The target is UPF0102 protein SAMN04487830_10365 from Eubacteriales.

Target sequence: MNSRKQGNDFEKLAANFLKTQGMTILKLNFYCKMGEVDIIAKDEEYLVFVEVKYRKSSAKGSGFEAVNFNKMRKISRVADYYMFSHHYSGDTNVRFDVVVIEEGHLKHLKNAFEYIPVC

Starting minibinder sequence: DYIEVTEATENSLTATTKKGITVTVEKSDPKITLIQLLKGLLAFAAYIDDKEPVIKATKTSIITDKDGNKYLVATAKDDKGKEVKAKLKL

A model of the two together, with the target as the first chain:
Amino acid sequence: MNSRKQGNDFEKLAANFLKTQGMTILKLNFYCKMGEVDIIAKDEEYLVFVEVKYRKSSAKGSGFEAVNFNKMRKISRVADYYMFSHHYSGDTNVRFDVVVIEEGHLKHLKNAFEYIPVC
Amino acid sequence: DYIEVTEATENSLTATTKKGITVTVEKSDPKITLIQLLKGLLAFAAYIDDKEPVIKATKTSIITDKDGNKYLVATAKDDKGKEVKAKLKL
């Protein structure tokens, strides 16, 4: 099974978990011309863009919770596109979360990174 | 026929799934309630075992066994209508 197929399974797992936390799932695997984001959700007043990270426990490495700057920037551009095309106002509360899944362990990191403005 | 929490810390719950897989859910936000975390554990454990998404955690309750022990219980159904349950000793 290729890694892209496994990624989709973990994104469904993450979405299912977030629903149990009281969040409403708006989109899974949202793709647009600016890039992609794994989950778009609503959590009370927040429109939430979620990155799902996963790895097998046999992988060695540090920083598996971190999202690199290029990914943060792309997710910010996807947020801009989604909000514009779905008519969200400029005073909409926006949040960027990470769900980390490593064999048998799930951690939800609320507000894991900040919006990256257009330079 | 419960998934029973075997370890609880300030920020995490750990259980063994029905298929014997150890699972942990962890929060970073102190405002996440124990009820929410138990519901999350239930959903994670069910998916790890059977790849069945929990569609809705429909209720929580407190039960008391014959010895007077109290448990927080989360019950939900998967997408095939099968009941899944988890409990945490209070």

All structures and binding effects described here are computed, not measured.

Round 1 introduces T22S/V23Y/L37Q into the starting binder, and predicted binding is reduced. Before and after, positions 22 and 23 only graze target G104, and position 37 only grazes target Q21. Binder I32 gains packing on target Q21, but binder E26 loses its backbone hydrogen bond with target H108, and binder S28 leaves target L109. The cost may lie in this loosening at the end of the binder's third strand. The starting design remains the incumbent.

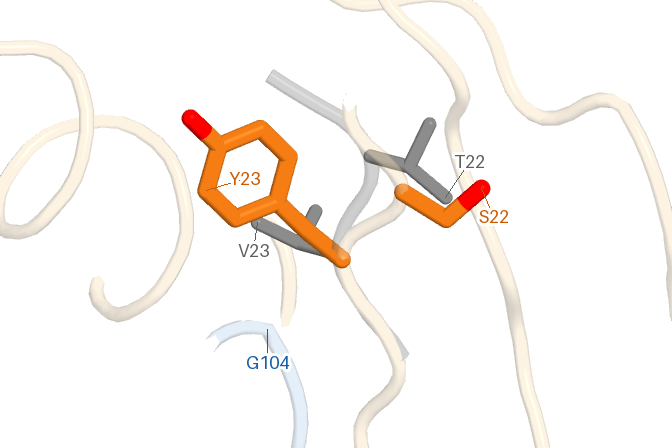
V23Y and T22S near target G104, with old side chains in gray, new ones in orange and target residues in blue. Dashes in these pictures mark polar contacts in a single prediction; the text counts only contacts that most of the models share.

In round 2, S61K leaves predicted binding essentially unchanged. Neither serine nor lysine makes steady target contact from this position in the fourth strand. Binder S28 loses a hydrogen bond to the backbone of target K110 at no evident cost. The substitution is not kept.

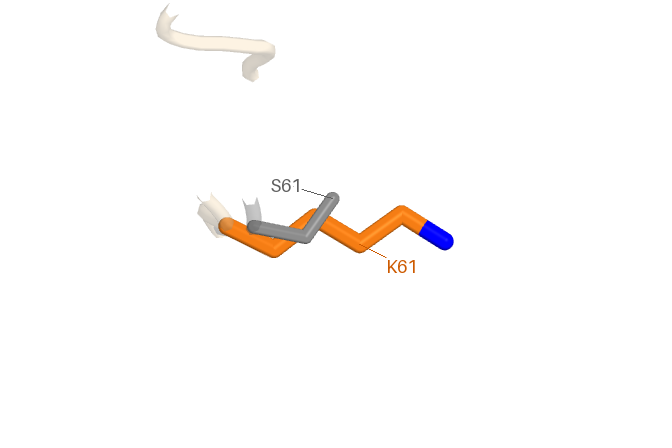
S61K, with no target residue close enough to be drawn.

Round 3 tests S28W/F44M, which sharply reduces predicted binding. In the incumbent, loop residue S28 hydrogen-bonds to the backbone of target H108 and K110, while F44, in the first helix, packs on target L13, G104, H105 and L106. The variant cannot be placed reliably on the target. Tryptophan may crowd the loop and methionine may replace the ring poorly, but the two effects are not separated.

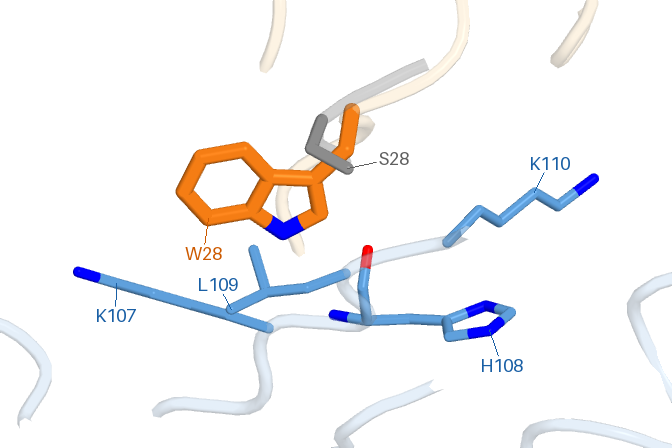
S28W beside target K107, H108, L109 and K110.

With Y47F/T58V in round 4, predicted binding is improved. Binder Y47 hydrogen-bonds to the backbone of target D9 and packs on L13. Phenylalanine gives up that bond and packs on D9, F10 and L13, suggesting that this target helix suits a nonpolar ring. Binder Q36 also gains packing on target Q21. Position 58 has no steady target contact, although an indirect contribution is possible. Both substitutions are carried forward.

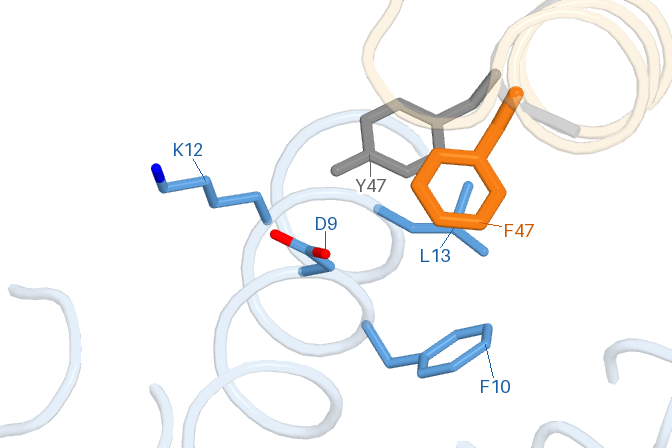
Y47F beside target D9, F10, K12 and L13.

Round 5 combines V23N/S28F/G40M, and predicted binding falls steeply. No dependable pose emerges. As in round 3, a large ring replaces the small, hydrogen-bonding S28. Binder G40, whose backbone hydrogen-bonds to target T20, also acquires a side chain for which there may be no room, while V23 has little target contact to lose. Crowding is plausible, but no single substitution can be blamed.

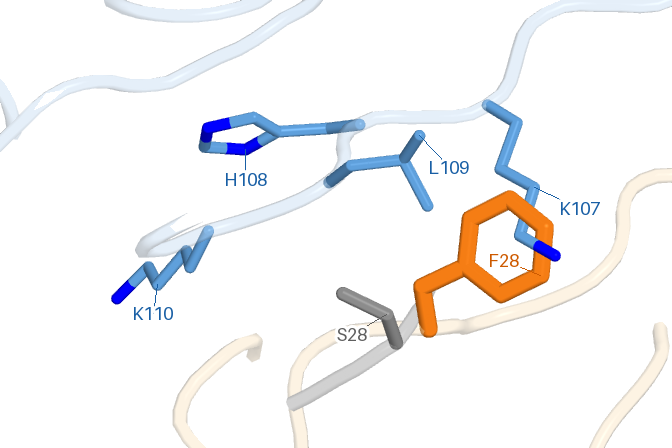
S28F, laid onto the earlier design's pose, beside target K107, H108, L109 and K110.

V25M/E26G, in round 6, greatly reduces predicted binding. In the incumbent's third strand, V25 packs on target F17. Its neighbor E26 pairs with the backbone of target L106 and H108, hydrogen-bonds to H105 and forms a salt bridge with K107. Glycine removes the acidic side chain and may make the strand too flexible, while methionine may fit F17 less well. The variant's placement is too uncertain to test either idea.

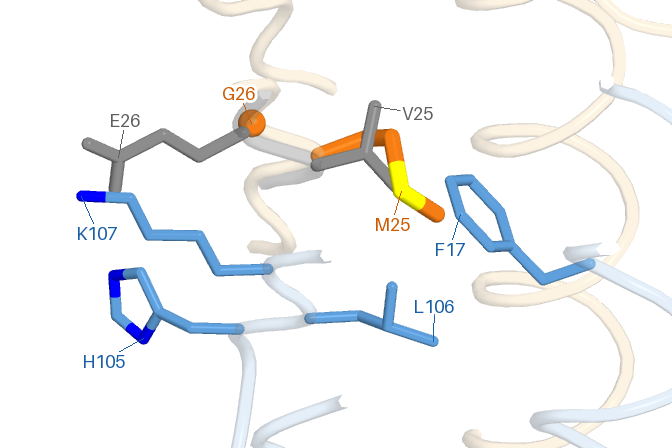
E26G and V25M beside target F17, H105, L106 and K107.

Round 7 makes F44R/F47R, with a large reduction in predicted binding. The incumbent's two rings together cover a largely nonpolar surface that includes target F10, L13, I101 and L106. Arginines would bring charges that are costly to bury there, which probably explains why no convincing complex is modelled.

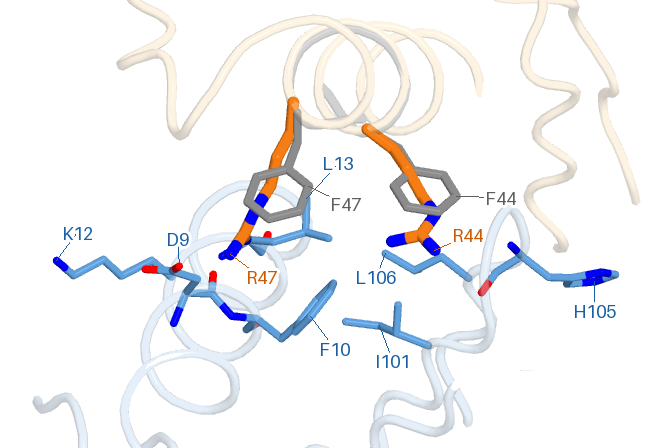
F44R and F47R, laid onto the earlier design's pose, with target residues including F10, L13, I101 and L106.

In round 8, predicted binding is reduced by T24L alone. Like threonine, leucine pairs through its backbone with target G104 and L106 and packs on H105, and binder V54 even gains a backbone hydrogen bond to target N16. The contacts do not explain the loss. One possibility is that threonine, being β-branched, better supports the strand conformation.

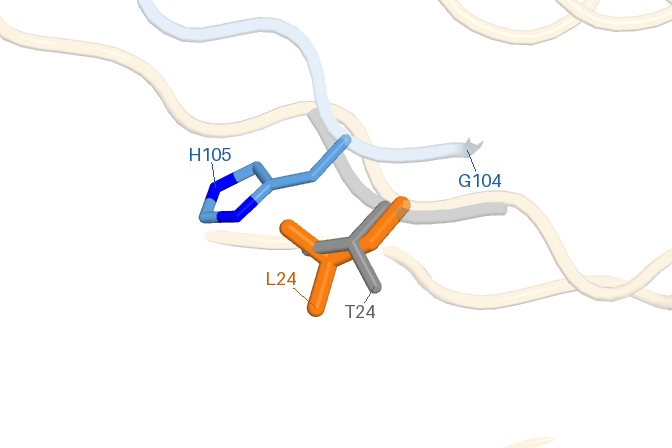
T24L beside target G104 and H105.

Round 9 tests F44L, and predicted binding is again reduced. Phenylalanine reaches target L13, I101, G104, H105 and L106, whereas leucine retains only L13. New packing of binder V23 on target G104 and binder E52 on target D9 does not compensate. Hydrophobicity alone thus seems insufficient: the ring appears necessary to span the target's helix and strands.

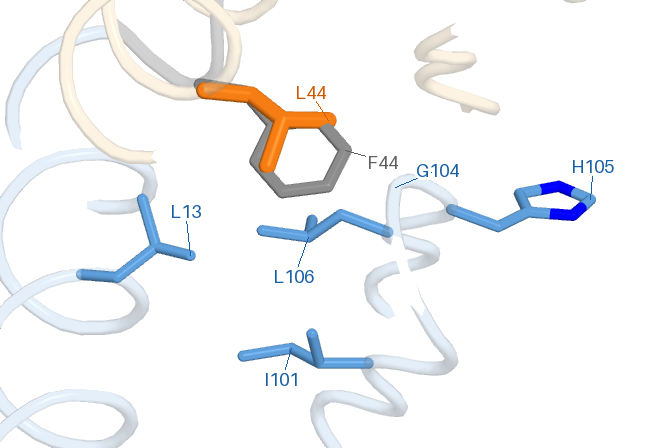
F44L beside target L13, I101, G104, H105 and L106.

Predicted binding is about the same after P53S in round 10. The loop proline only brushes target N16, and serine makes no steady contact. Binder Q36, K39 and F47 lose packing on target Q21, T20 and F10, respectively, suggesting that these particular contacts are not decisive. The incumbent is retained.

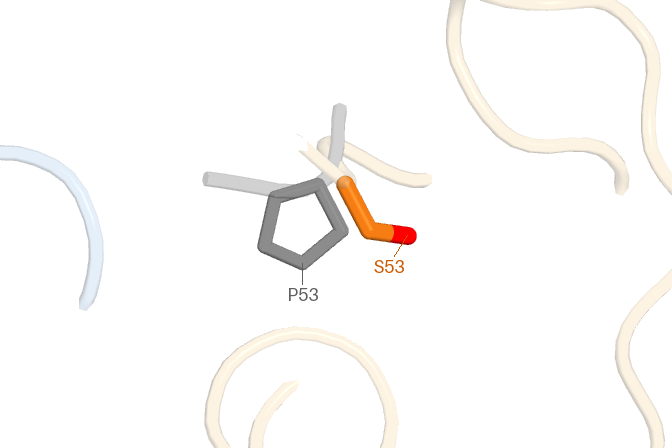
P53S, with no target residue within drawing range.

Round 11 introduces D29L/K39E, which strongly reduces predicted binding. Binder D29 forms a salt bridge with target K110 that leucine cannot make. Binder K39 packs on target T20, and glutamate both shortens this side chain and reverses its charge. Either change could account for the absence of a reliable pose.

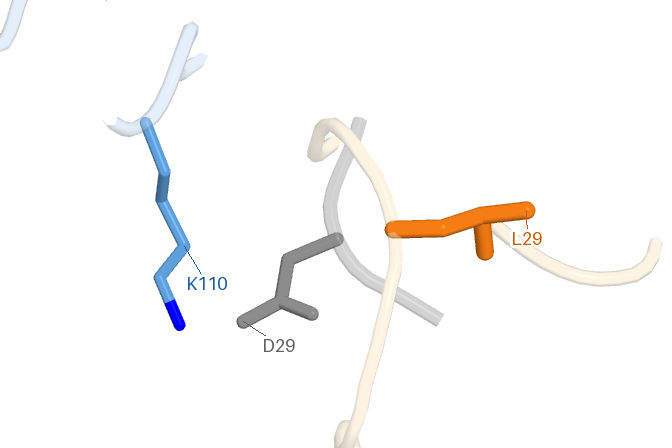
D29L beside target K110.

For V25L/I32H/V58H in round 12, predicted binding is reduced. Leucine 25 adds target L106 to the existing F17 contact, and histidine 32 hydrogen-bonds to and packs on target Q21, which isoleucine only skims. Position 58 stays out of contact. However, binder E26 and S28 lose their hydrogen bonds to the backbone of target H108, and S28 shifts its packing from target L109 to H108. The added bulk may displace the end of the strand.

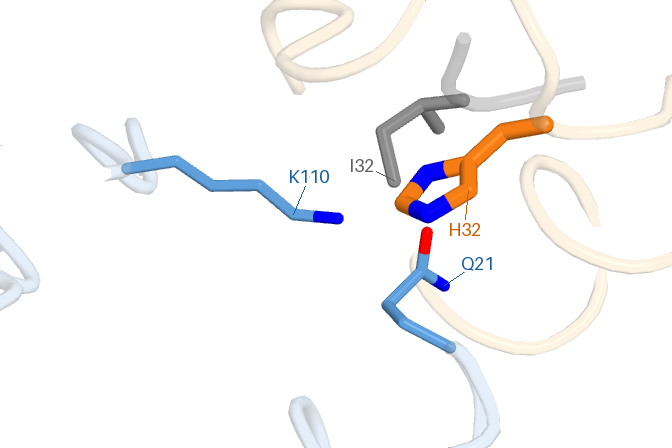
I32H beside target Q21 and K110.

Round 13 applies E26D/I32T/V84K, and predicted binding is improved. Aspartate 26 keeps the hydrogen bond to target H105, the backbone pairing with L106 and the packing on K107, and adds packing on H105. It gives up the K107 salt bridge and the H108 pairing. Binder S28 now packs on target H108, losing its hydrogen bonds and its contact with L109. Threonine 32 only grazes target Q21, and position 84 makes no steady contact. A closer fit to H105 may help, but the contacts do not clearly explain the gain. They do suggest that the H108 bonds lost in rounds 1 and 12 are not essential. This variant becomes the incumbent.

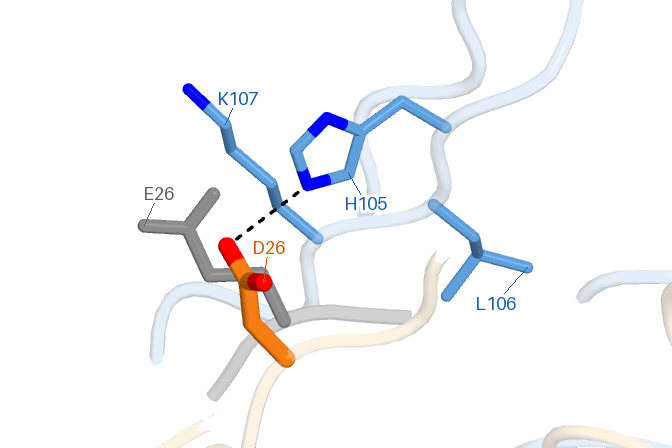
E26D beside target H105, L106 and K107.

In round 14, V25Y/P53H reduces predicted binding severely. Tyrosine adds target L106 to valine's contact with F17, and position 53 exchanges packing on target K12 for a backbone hydrogen bond to N16. Binder S28 regains its bond to the backbone of target H108 in place of packing there, while binder Q36 loses its packing on target Q21 and its bond to that residue's backbone. The larger residues may push the binder's helix away from the target.

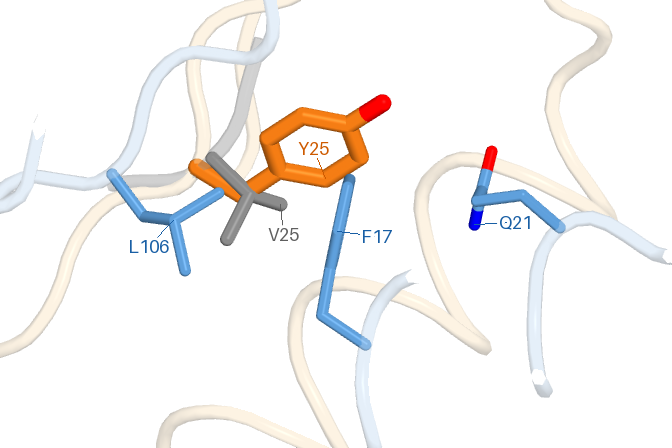
V25Y beside target F17, Q21 and L106.

Round 15 tests E52A, and the reduction in predicted binding is large. Neither side chain makes steady target contact from this loop, yet the pose shifts. Binder T22 now pairs with the backbone of target G104 and L106 and hydrogen-bonds to H105. Binder T24 loses G104 and H105, and binder V25 leaves target F17. The strand appears to slip out of register, though the contacts do not show why.

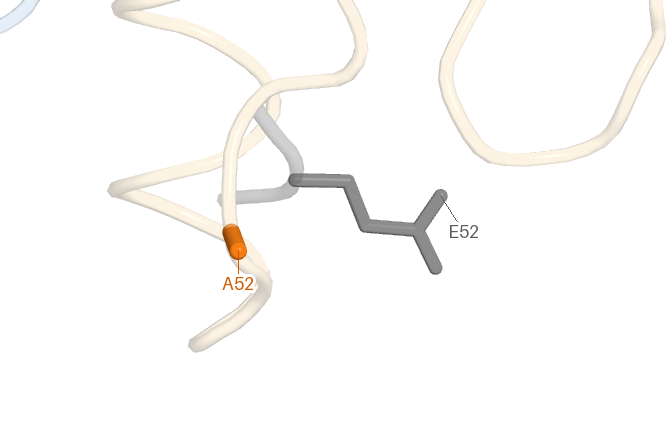
E52A, with the old binder laid onto the new pose and no target residue near enough to be drawn.

With V25I/A43L/F44P in round 16, predicted binding is greatly reduced. No trustworthy pose is obtained. Proline removes the broadly packed F44 ring and is likely to distort the binder's helix. The larger residues at position 25, facing target F17, and position 43, near target L13 and T20, may also contribute.

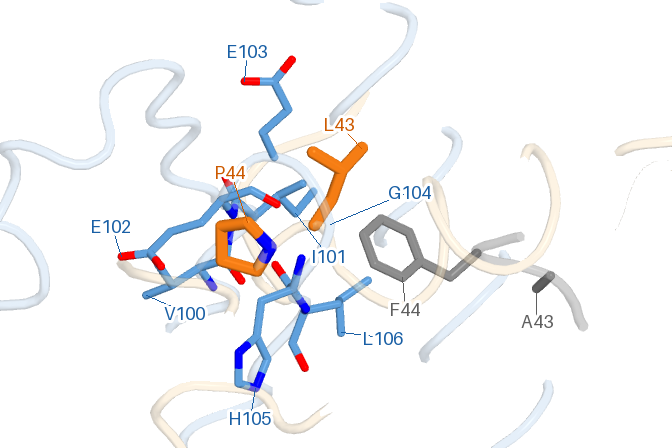
F44P and A43L, laid onto the earlier design's pose, with target residues V100 through L106.

Round 17 makes A43V, and predicted binding is improved. Alanine makes only glancing contact with target L13 and T20, whereas valine packs on target N16. A modest increase in size apparently fills spare room between the binder and target helices. The substitution is kept.

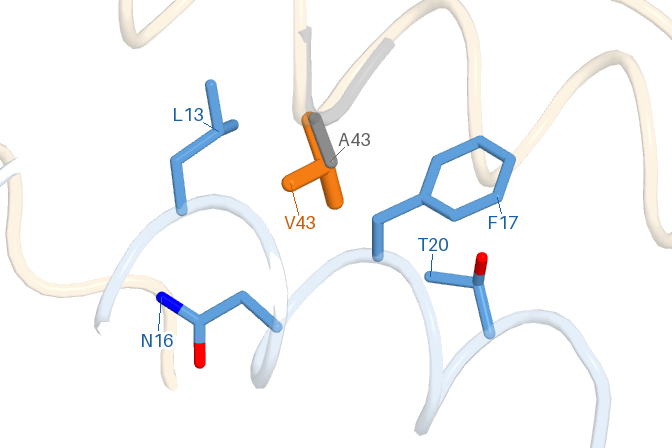
A43V beside target L13, N16, F17 and T20.

The best design overall carries E26D/I32T/A43V/Y47F/T58V/V84K. Its modelled interface is confident, and its predicted binding is greatly improved over the start.

Final sequence: DYIEVTEATENSLTATTKKGITVTVDKSDPKTTLIQLLKGLLVFAAFIDDKEPVIKAVKTSIITDKDGNKYLVATAKDDKGKEKKAKLKL

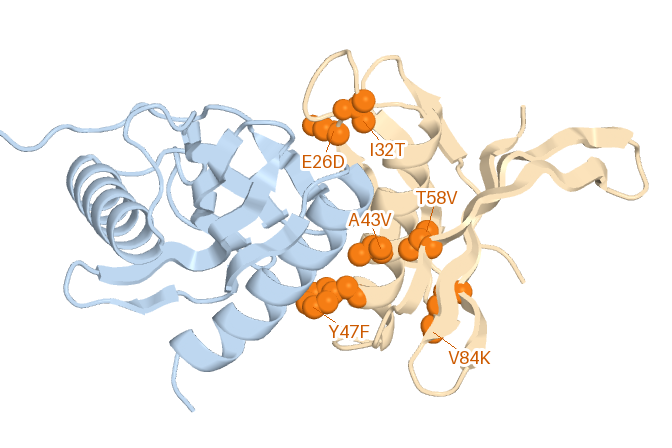
The final complex, with the target in pale blue, the binder in pale orange and side chains that differ from the start as orange spheres.

For this target, the predictions favor a binder strand paired with the backbone of target G104 and L106, next to a helix that covers the nonpolar surface around target L13. On the strand, they favor threonine at 24, valine at 25 against target F17, and aspartate at 26 against target H105 and K107. The following loop suits a small residue at 28 and an acid at 29 facing target K110. On the helix, they favor phenylalanine at 44 and 47 and valine at 43 against target N16, with binder Q36 and K39 meeting target Q21 and T20. Preferences at 25, 26, 28, 29, 39 and 47 rest on combined substitutions and are less certain, and Q36 is never varied.

The predictions disfavor replacing F44, charging the two ring positions, placing leucine at 24, and adding bulk at 25, 28 or 40. They also favor keeping binder E52, even though it lies near the like charge of target D9 in the final model.